The target is chorismate mutase from Alphaproteobacteria.

Target sequence: MSLSQSDTASGATPMPDTCQSMTDVRAGVDALDARLVDLLATRFAYMRAAARIKPERGHVRDERRKAEVIANAKARAEALGLPADAIAAIWDSLVETSIAYELDHWDRRRQD

Starting minibinder sequence: QSKMSPEVRRAKMRAVEAMARNYPKVKEAVREDVERRGGPGNEDAQFMAWMIMRLFMLIMAVLLAILFNDDDD

Structure prediction before any mutation:
């Protein structure tokens, strides 16, 4: 959408295409980084839910599911024009951390 | 006194090892992506590579904090 003098920024995070200053860029990046951290926190809340639900300790590590999650992230990166092998490597680290976190919480929940 | 089982300790160390393995993988993958996009003179590709390295570092810092937070409950 082409912007006029009165059509800029709704007061929310500026979209990349509508940035008109480095102030806009910084505000957009700062807001996005906050959302990324929030999403990671939510993802780890799902790991706590999985730890609650899985009946067997051995179910925590699921290598087939790990490969699937990484492949999905890689395919999304390809579709978006991002460096897909870099995204896959980032996701490998995320998934391994998630497994360790889930296992720890699986144990903690069952120590009561 | 640690409440961590040996299996949890090994899983956390495997996650740290994955971070260590994945740093050079991300670095090489972004370098190769810049080459595919015309090399170091492509400033947009260089910026994307720089952004992804910063994202990796942000994510790794958060993941380390999560892994070693003994009071997270």
């Amino acid at each position: 959408m082409s912007l006029s003098q009165s059509d800029t920024a709704s007061g929310a995070t500026p979209m990349p295409d509508t940035c008109q200053s480095m102030t806009d860029v910084r505000a957009g990046v700062d807001a996005l980084d906050a959302r990324l951290v929030d999403l990671l926190a939510t993802r780890f809340a799902y790991m706590r839910a999985a730890a609650r639900i899985k009946p067997e300790r051995g179910h925590v590590r699921d290598e087939r599911r790990k490969a699937e999650v990484i492949a999905n992230a890689k395919a999304r990166a390809e579709a978006l024009g991002l460096p897909a092998d870099a995204i896959a490597a980032i996701w490998d680290s995320l998934v391994e951390t998630s497994i360790a976190y889930e296992l720890d919480h699986w144990d903690r929940r069952r120590q009561d | 006194q640690s409440k961590m089982s040996p299996e949890v300790r090994r899983a956390k160390m495997r996650a740290v090892e994955a971070m260590a393995r994945n740093y050079p993988k991300v670095k090489e993958a972004v370098r190769e992506d810049v080459e595919r996009r015309g090399g170091p003179g492509n400033e947009d590709a260089q910026f994307m590579a720089w952004m992804i390295m910063r994202l990796f570092m942000l994510i790794m810092a958060v993941l380390l904090a999560i892994l070693f937070n003994d009071d997270d409950d």

All structures and effects on binding described here are computed predictions, not laboratory measurements.

The first variant carries R37D and I59T. Predicted verdict: destabilizing for binding relative to the starting design, which remains the baseline. In binder helix 1, R37 hydrogen-bonds to the backbone of target G81, whereas the shorter aspartate finds no lasting partner. In helix 2, T59 gives up a marginal contact with target I90, and binder M48 also comes away from target P83. The lost hydrogen bond is a plausible cause, but the effects of the two mutations cannot be separated.

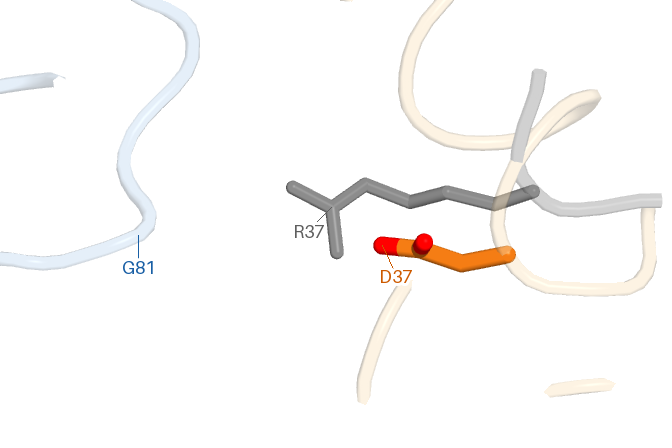
R37D beside target G81, with the old side chain in gray, the new one in orange and the target in blue. Dashes in these pictures mark polar contacts in a single prediction; the text goes by what most predictions agree on, which may be fewer bonds.

The complex bearing V8S and A11D is predicted to be looser than the baseline. In helix 1, binder V8 rests against target L103 and D104, and binder A11 against target A100. The variant cannot be placed reliably, so its contacts are unknown. Both mutations put polar groups into largely nonpolar contacts, and either could be responsible.

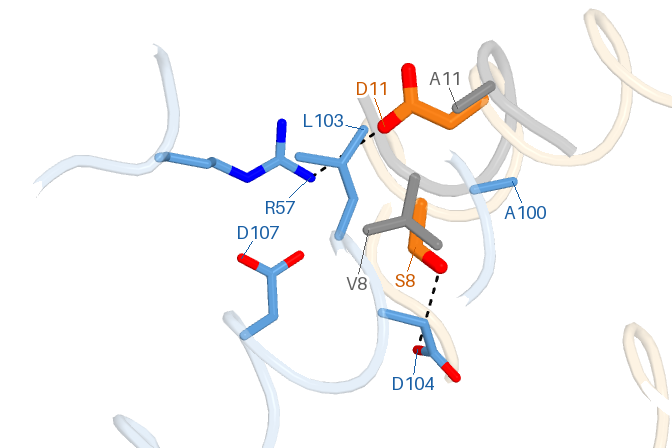
V8S and A11D with target R57, A100, L103, D104 and D107.

Carrying I52R, the binder is expected to bind far worse than the baseline. I52, in helix 2, lies against the ring of target P83, and with arginine no dependable binding arrangement emerges. A long, charged side chain is probably hard to accommodate on this hydrophobic patch.

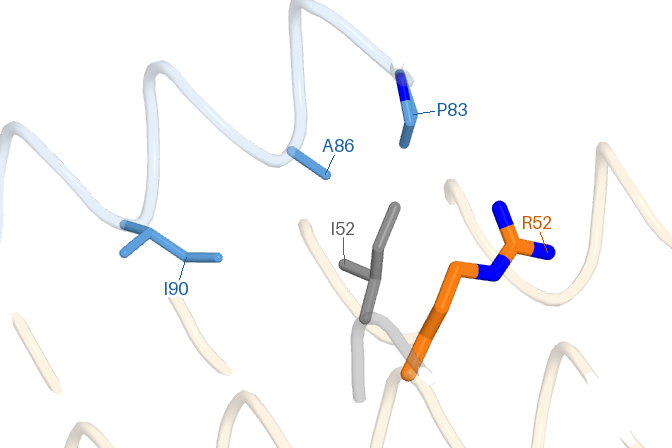
I52R with target P83, A86 and I90.

According to the prediction, A11F makes the binder about as good at holding the target as before. Alanine reaches only target A100, while phenylalanine also meets target R61, I99 and L103. Elsewhere, binder D71 gains a salt bridge to target R108. The added contacts bring no clear benefit, for reasons the structure does not reveal, and the baseline keeps A11.

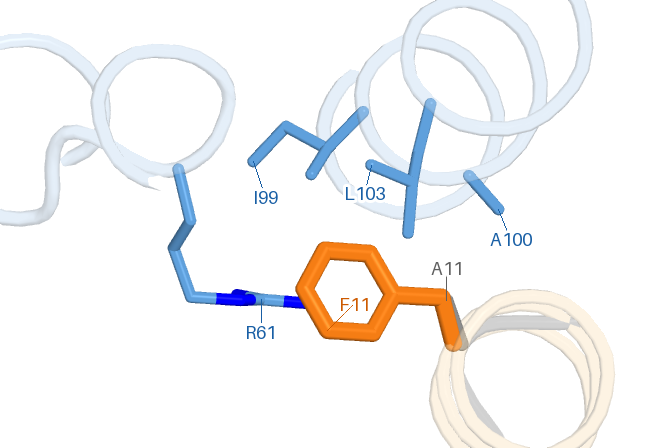
A11F with target R61, I99, A100 and L103.

Consider M48W. Relative to the baseline, predicted affinity is lowered. M48, in binder helix 2, shares the surface of target P83 with binder I52. The variant's position on the target is uncertain, but a rigid indole may not fit where flexible methionine can adapt.

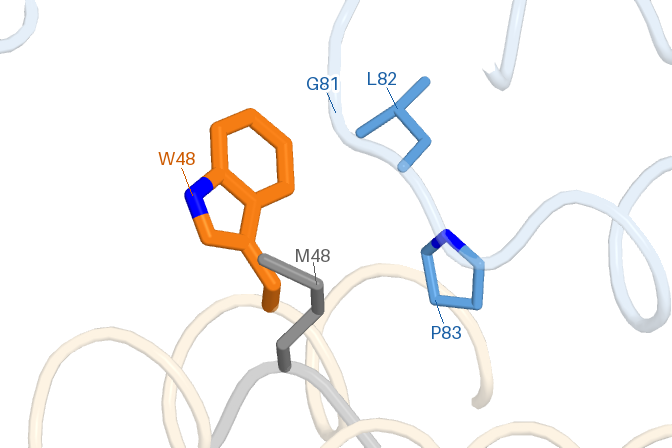
M48W with target G81, L82 and P83.

The next variant combines V8T and V26I. Predicted verdict: destabilizing for binding. Both valines belong to binder helix 1, with V8 against target L103 and D104, and V26 against target A86. Threonine replaces a methyl with a hydroxyl, and isoleucine adds a carbon. Modest as these changes are, they leave no trustworthy model of the complex, and neither can be singled out.

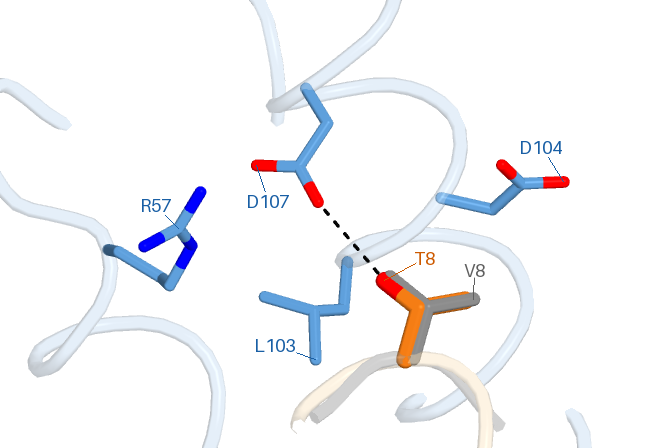
V8T with target R57, L103, D104 and D107.

With N22Y, the modelled complex is far looser than the baseline. N22, midway along binder helix 1, sits against target A89 and hydrogen-bonds to its backbone, as well as to target D92 and S93. Its compact amide can donate and accept hydrogen bonds at once. The variant has no well-defined placement, which suggests that tyrosine is too large to reproduce this network.

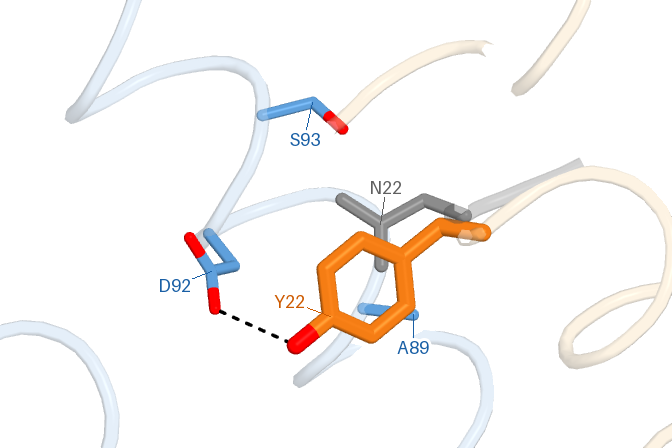
N22Y with target A89, D92 and S93.

Carrying S5Y, the binder is predicted to bind worse than the baseline. S5, in the loop before helix 1, hydrogen-bonds to target R57 and D107. Tyrosine loses those bonds and only grazes target D107 and Q111, presumably because its hydroxyl sits much farther from the backbone. Binder K12 is no longer near the like charge of target R108, but any relief appears insufficient.

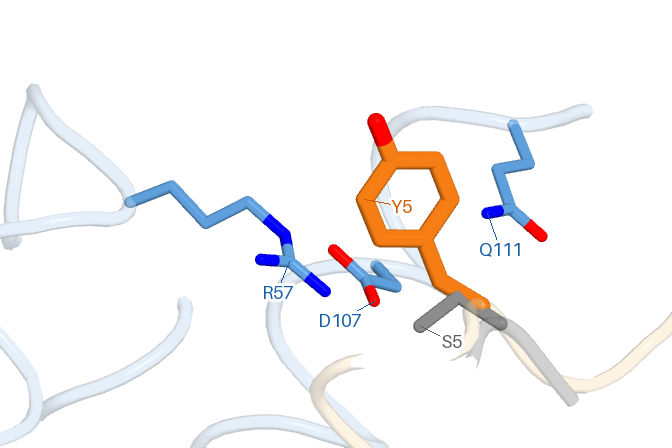
S5Y with target R57, D107 and Q111.

According to the prediction, N22H makes the binder much worse at holding the target. No reliable complex is obtained to show what becomes of the bonds to target A89, D92 and S93. Histidine can also donate and accept hydrogen bonds, so this result and N22Y together suggest that the site depends on the size and geometry of asparagine as well as its polarity.

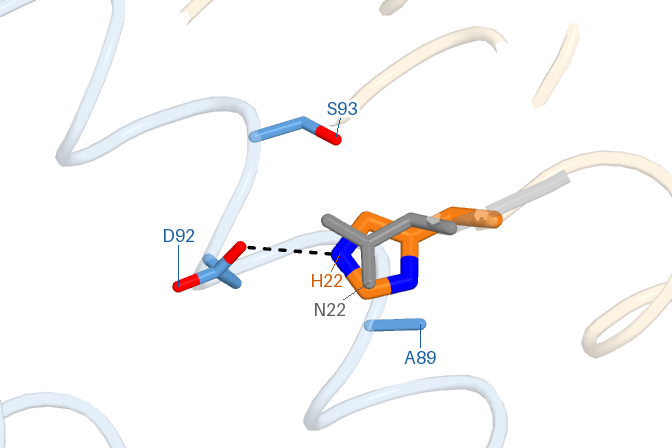
N22H with target A89, D92 and S93.

Consider D33I. Computed affinity falls below the baseline. At this position in binder helix 1, aspartate and isoleucine both contact target P83, so the contacts do not explain the loss. A more hydrophobic side chain beside a proline is not automatically an advantage.

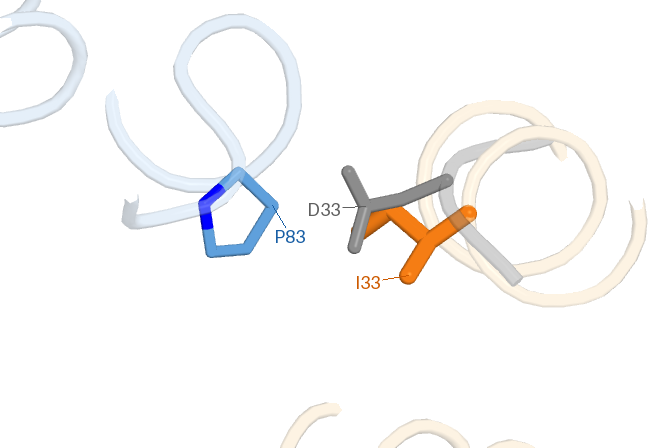
D33I with target P83.

This variant introduces V62L. Predicted verdict: destabilizing for binding. V62, in binder helix 2, touches target L40, and leucine does the same. Its extra length or different branching may fit less comfortably, though the contacts show no cause.

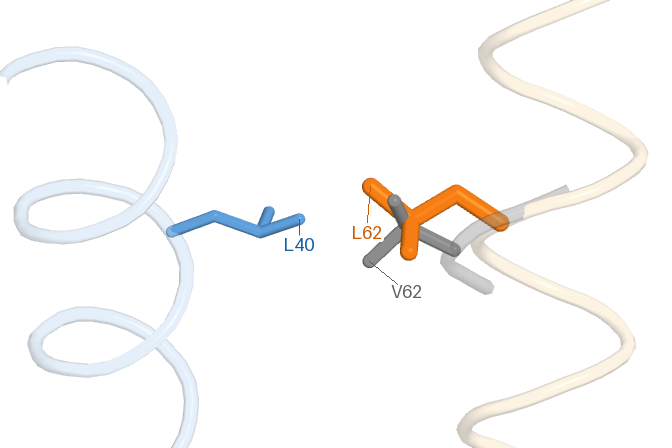
V62L with target L40.

The complex bearing V26R is expected to be far looser than the baseline. Binder V26 makes a compact nonpolar contact with target A86, whereas the arginine variant cannot be positioned with confidence. Facing so small a residue probably brings the helices close together, leaving little room for a long side chain or for water around its charge.

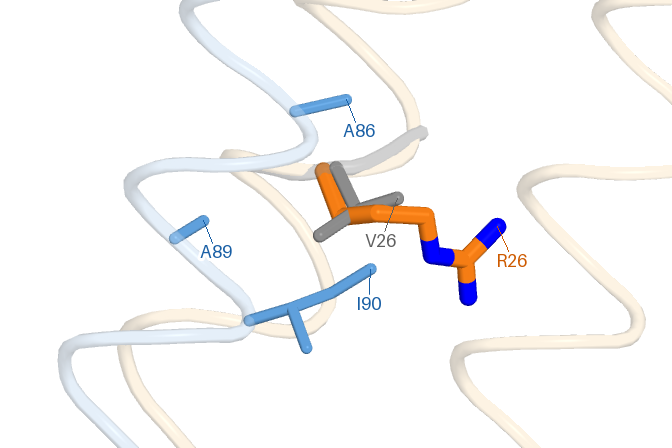
V26R with target A86, A89 and I90.

Carrying L67F, the binder is modelled as binding much more weakly than the baseline. L67, near the end of helix 2, leans on target T97. Phenylalanine keeps the position hydrophobic, yet no convincing binding mode remains, which points to the bulk or flat shape of the ring as the likely problem.

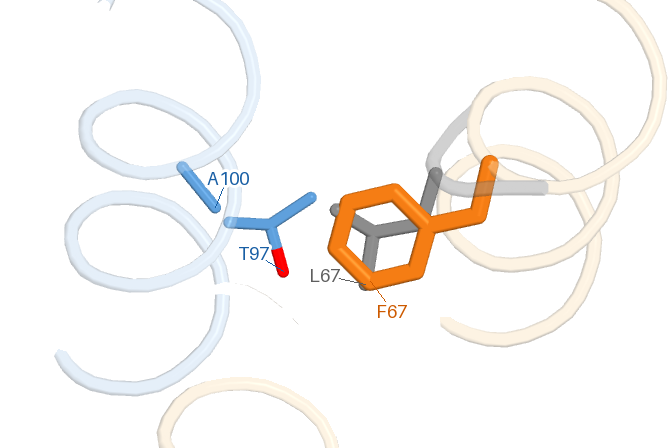
L67F with target T97 and A100.

According to the prediction, V30L and I59L together make the binder better at holding the target. In helix 1, V30 only brushes target A86, while the longer L30 settles against both target P83 and A86. In helix 2, L59 remains in glancing contact with target I90. Binder V26 also gains target A89, and binder M60 loses target S93. Fuller packing at position 30 is a reasonable explanation, but neither mutation is tested alone. Both enter the baseline.

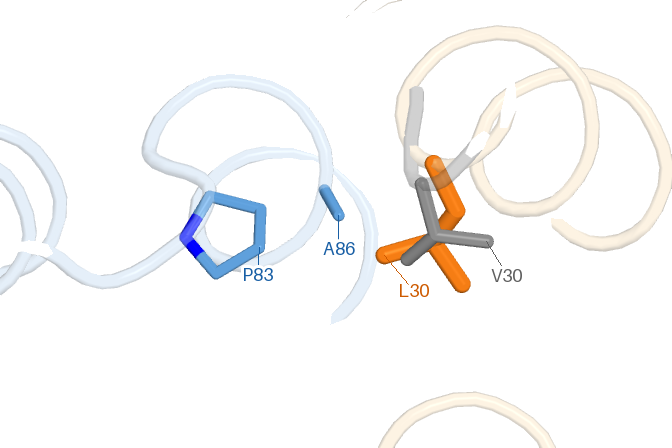
V30L with target P83 and A86.

Consider S5Q. Relative to the updated baseline, predicted affinity is lowered. Glutamine stays just within reach of target R57 and D107 but forms none of serine's hydrogen bonds. As with S5Y, a longer polar side chain seems unable to match the short-range geometry at this binder loop.

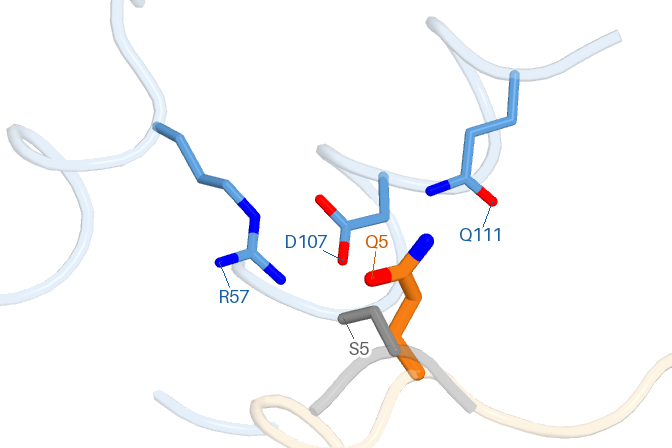
S5Q with target R57, D107 and Q111.

The next variant carries I66Y. Predicted verdict: stabilizing for binding. Near the end of binder helix 2, both isoleucine and tyrosine lie against target F44 and Y101. The partners are unchanged, but an aromatic ring may complement these aromatic neighbours better. Elsewhere, binder A15 gains contact with target T97, and binder L63 with target S93. I66Y joins the baseline.

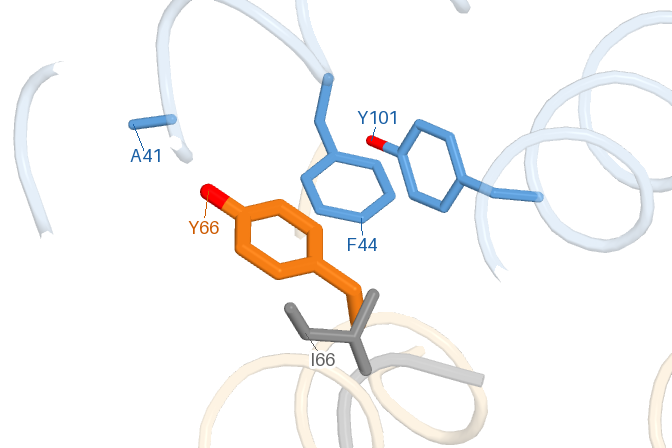
I66Y with target A41, F44 and Y101.

With A11E, the complex is predicted to be tighter than the baseline. Binder E11 keeps alanine's contact with target A100, extends to target L103 and forms a salt bridge with target R61. These gains apparently outweigh the nearby negative charge of target E96 and the loss of contacts from binder M48 and V62 to target L82 and L40, respectively. Phenylalanine also reached target R61, without benefit, so charge pairing may be what matters, although that variant had an earlier baseline. A11D came with V8S and cannot show how aspartate would fare alone. A11E is kept.

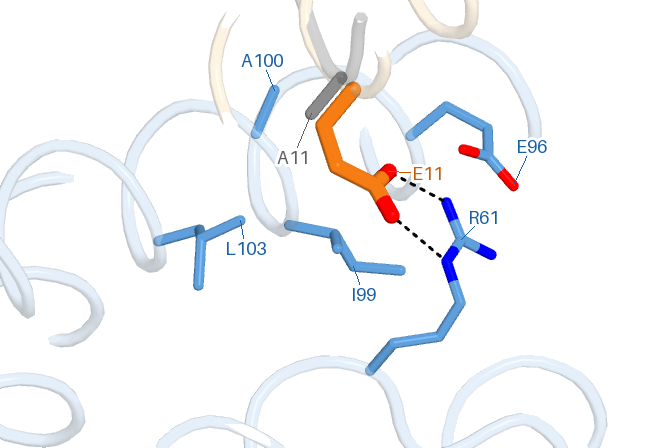
A11E with target R61, E96, I99, A100 and L103.

The best design overall carries A11E, V30L, I59L and I66Y. It is predicted to bind far better than the starting design, and its interface is modelled with confidence.

Final sequence: QSKMSPEVRREKMRAVEAMARNYPKVKEALREDVERRGGPGNEDAQFMAWMIMRLFMLLMAVLLAYLFNDDDD

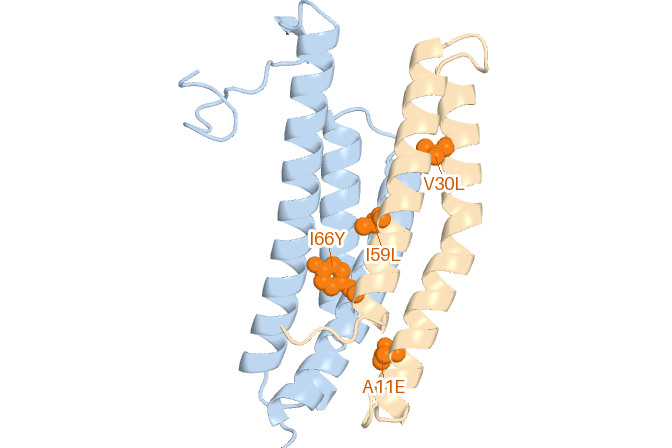
The whole final complex, with the target in pale blue, the binder in pale orange and the side chains changed by A11E, V30L, I59L and I66Y as orange spheres.

The predictions favor a binder that combines closely fitted polar contacts with nonpolar packing across two helices. On the polar side, they favor a short serine at binder position 5 for target R57 and D107, a glutamate at 11 for target R61, and especially an asparagine at 22 for target A89, D92 and S93. Binder R37 retains its bond to the backbone of target G81. Binder E7, K12 and R14 form salt bridges with target R57, D104 and the E63/E96 pair, respectively, though no variant tests them.

For packing, the favored design surrounds the target stretch from P83 to I90 with binder V26, L30, M48 and I52, and keeps binder V8 against target L103. Farther along helix 2, it has a tyrosine at 66 against target F44 and Y101, and a leucine at 67 against target T97. Binder L59 meets target L40 in the final model, although its benefit is seen only together with L30. Binder F56 and L63 add untested hydrophobic contacts.

The predictions disfavor arginine at binder positions 26 and 52, longer side chains at 5, and rings at 22, 48 and 67. They also argue against D33I and V62L and, from paired mutations only, against polar residues at 8. Extra bulk or extra contact alone does not reliably improve predicted binding, and the gains appear to come where shape or charge matches the neighbouring target residues.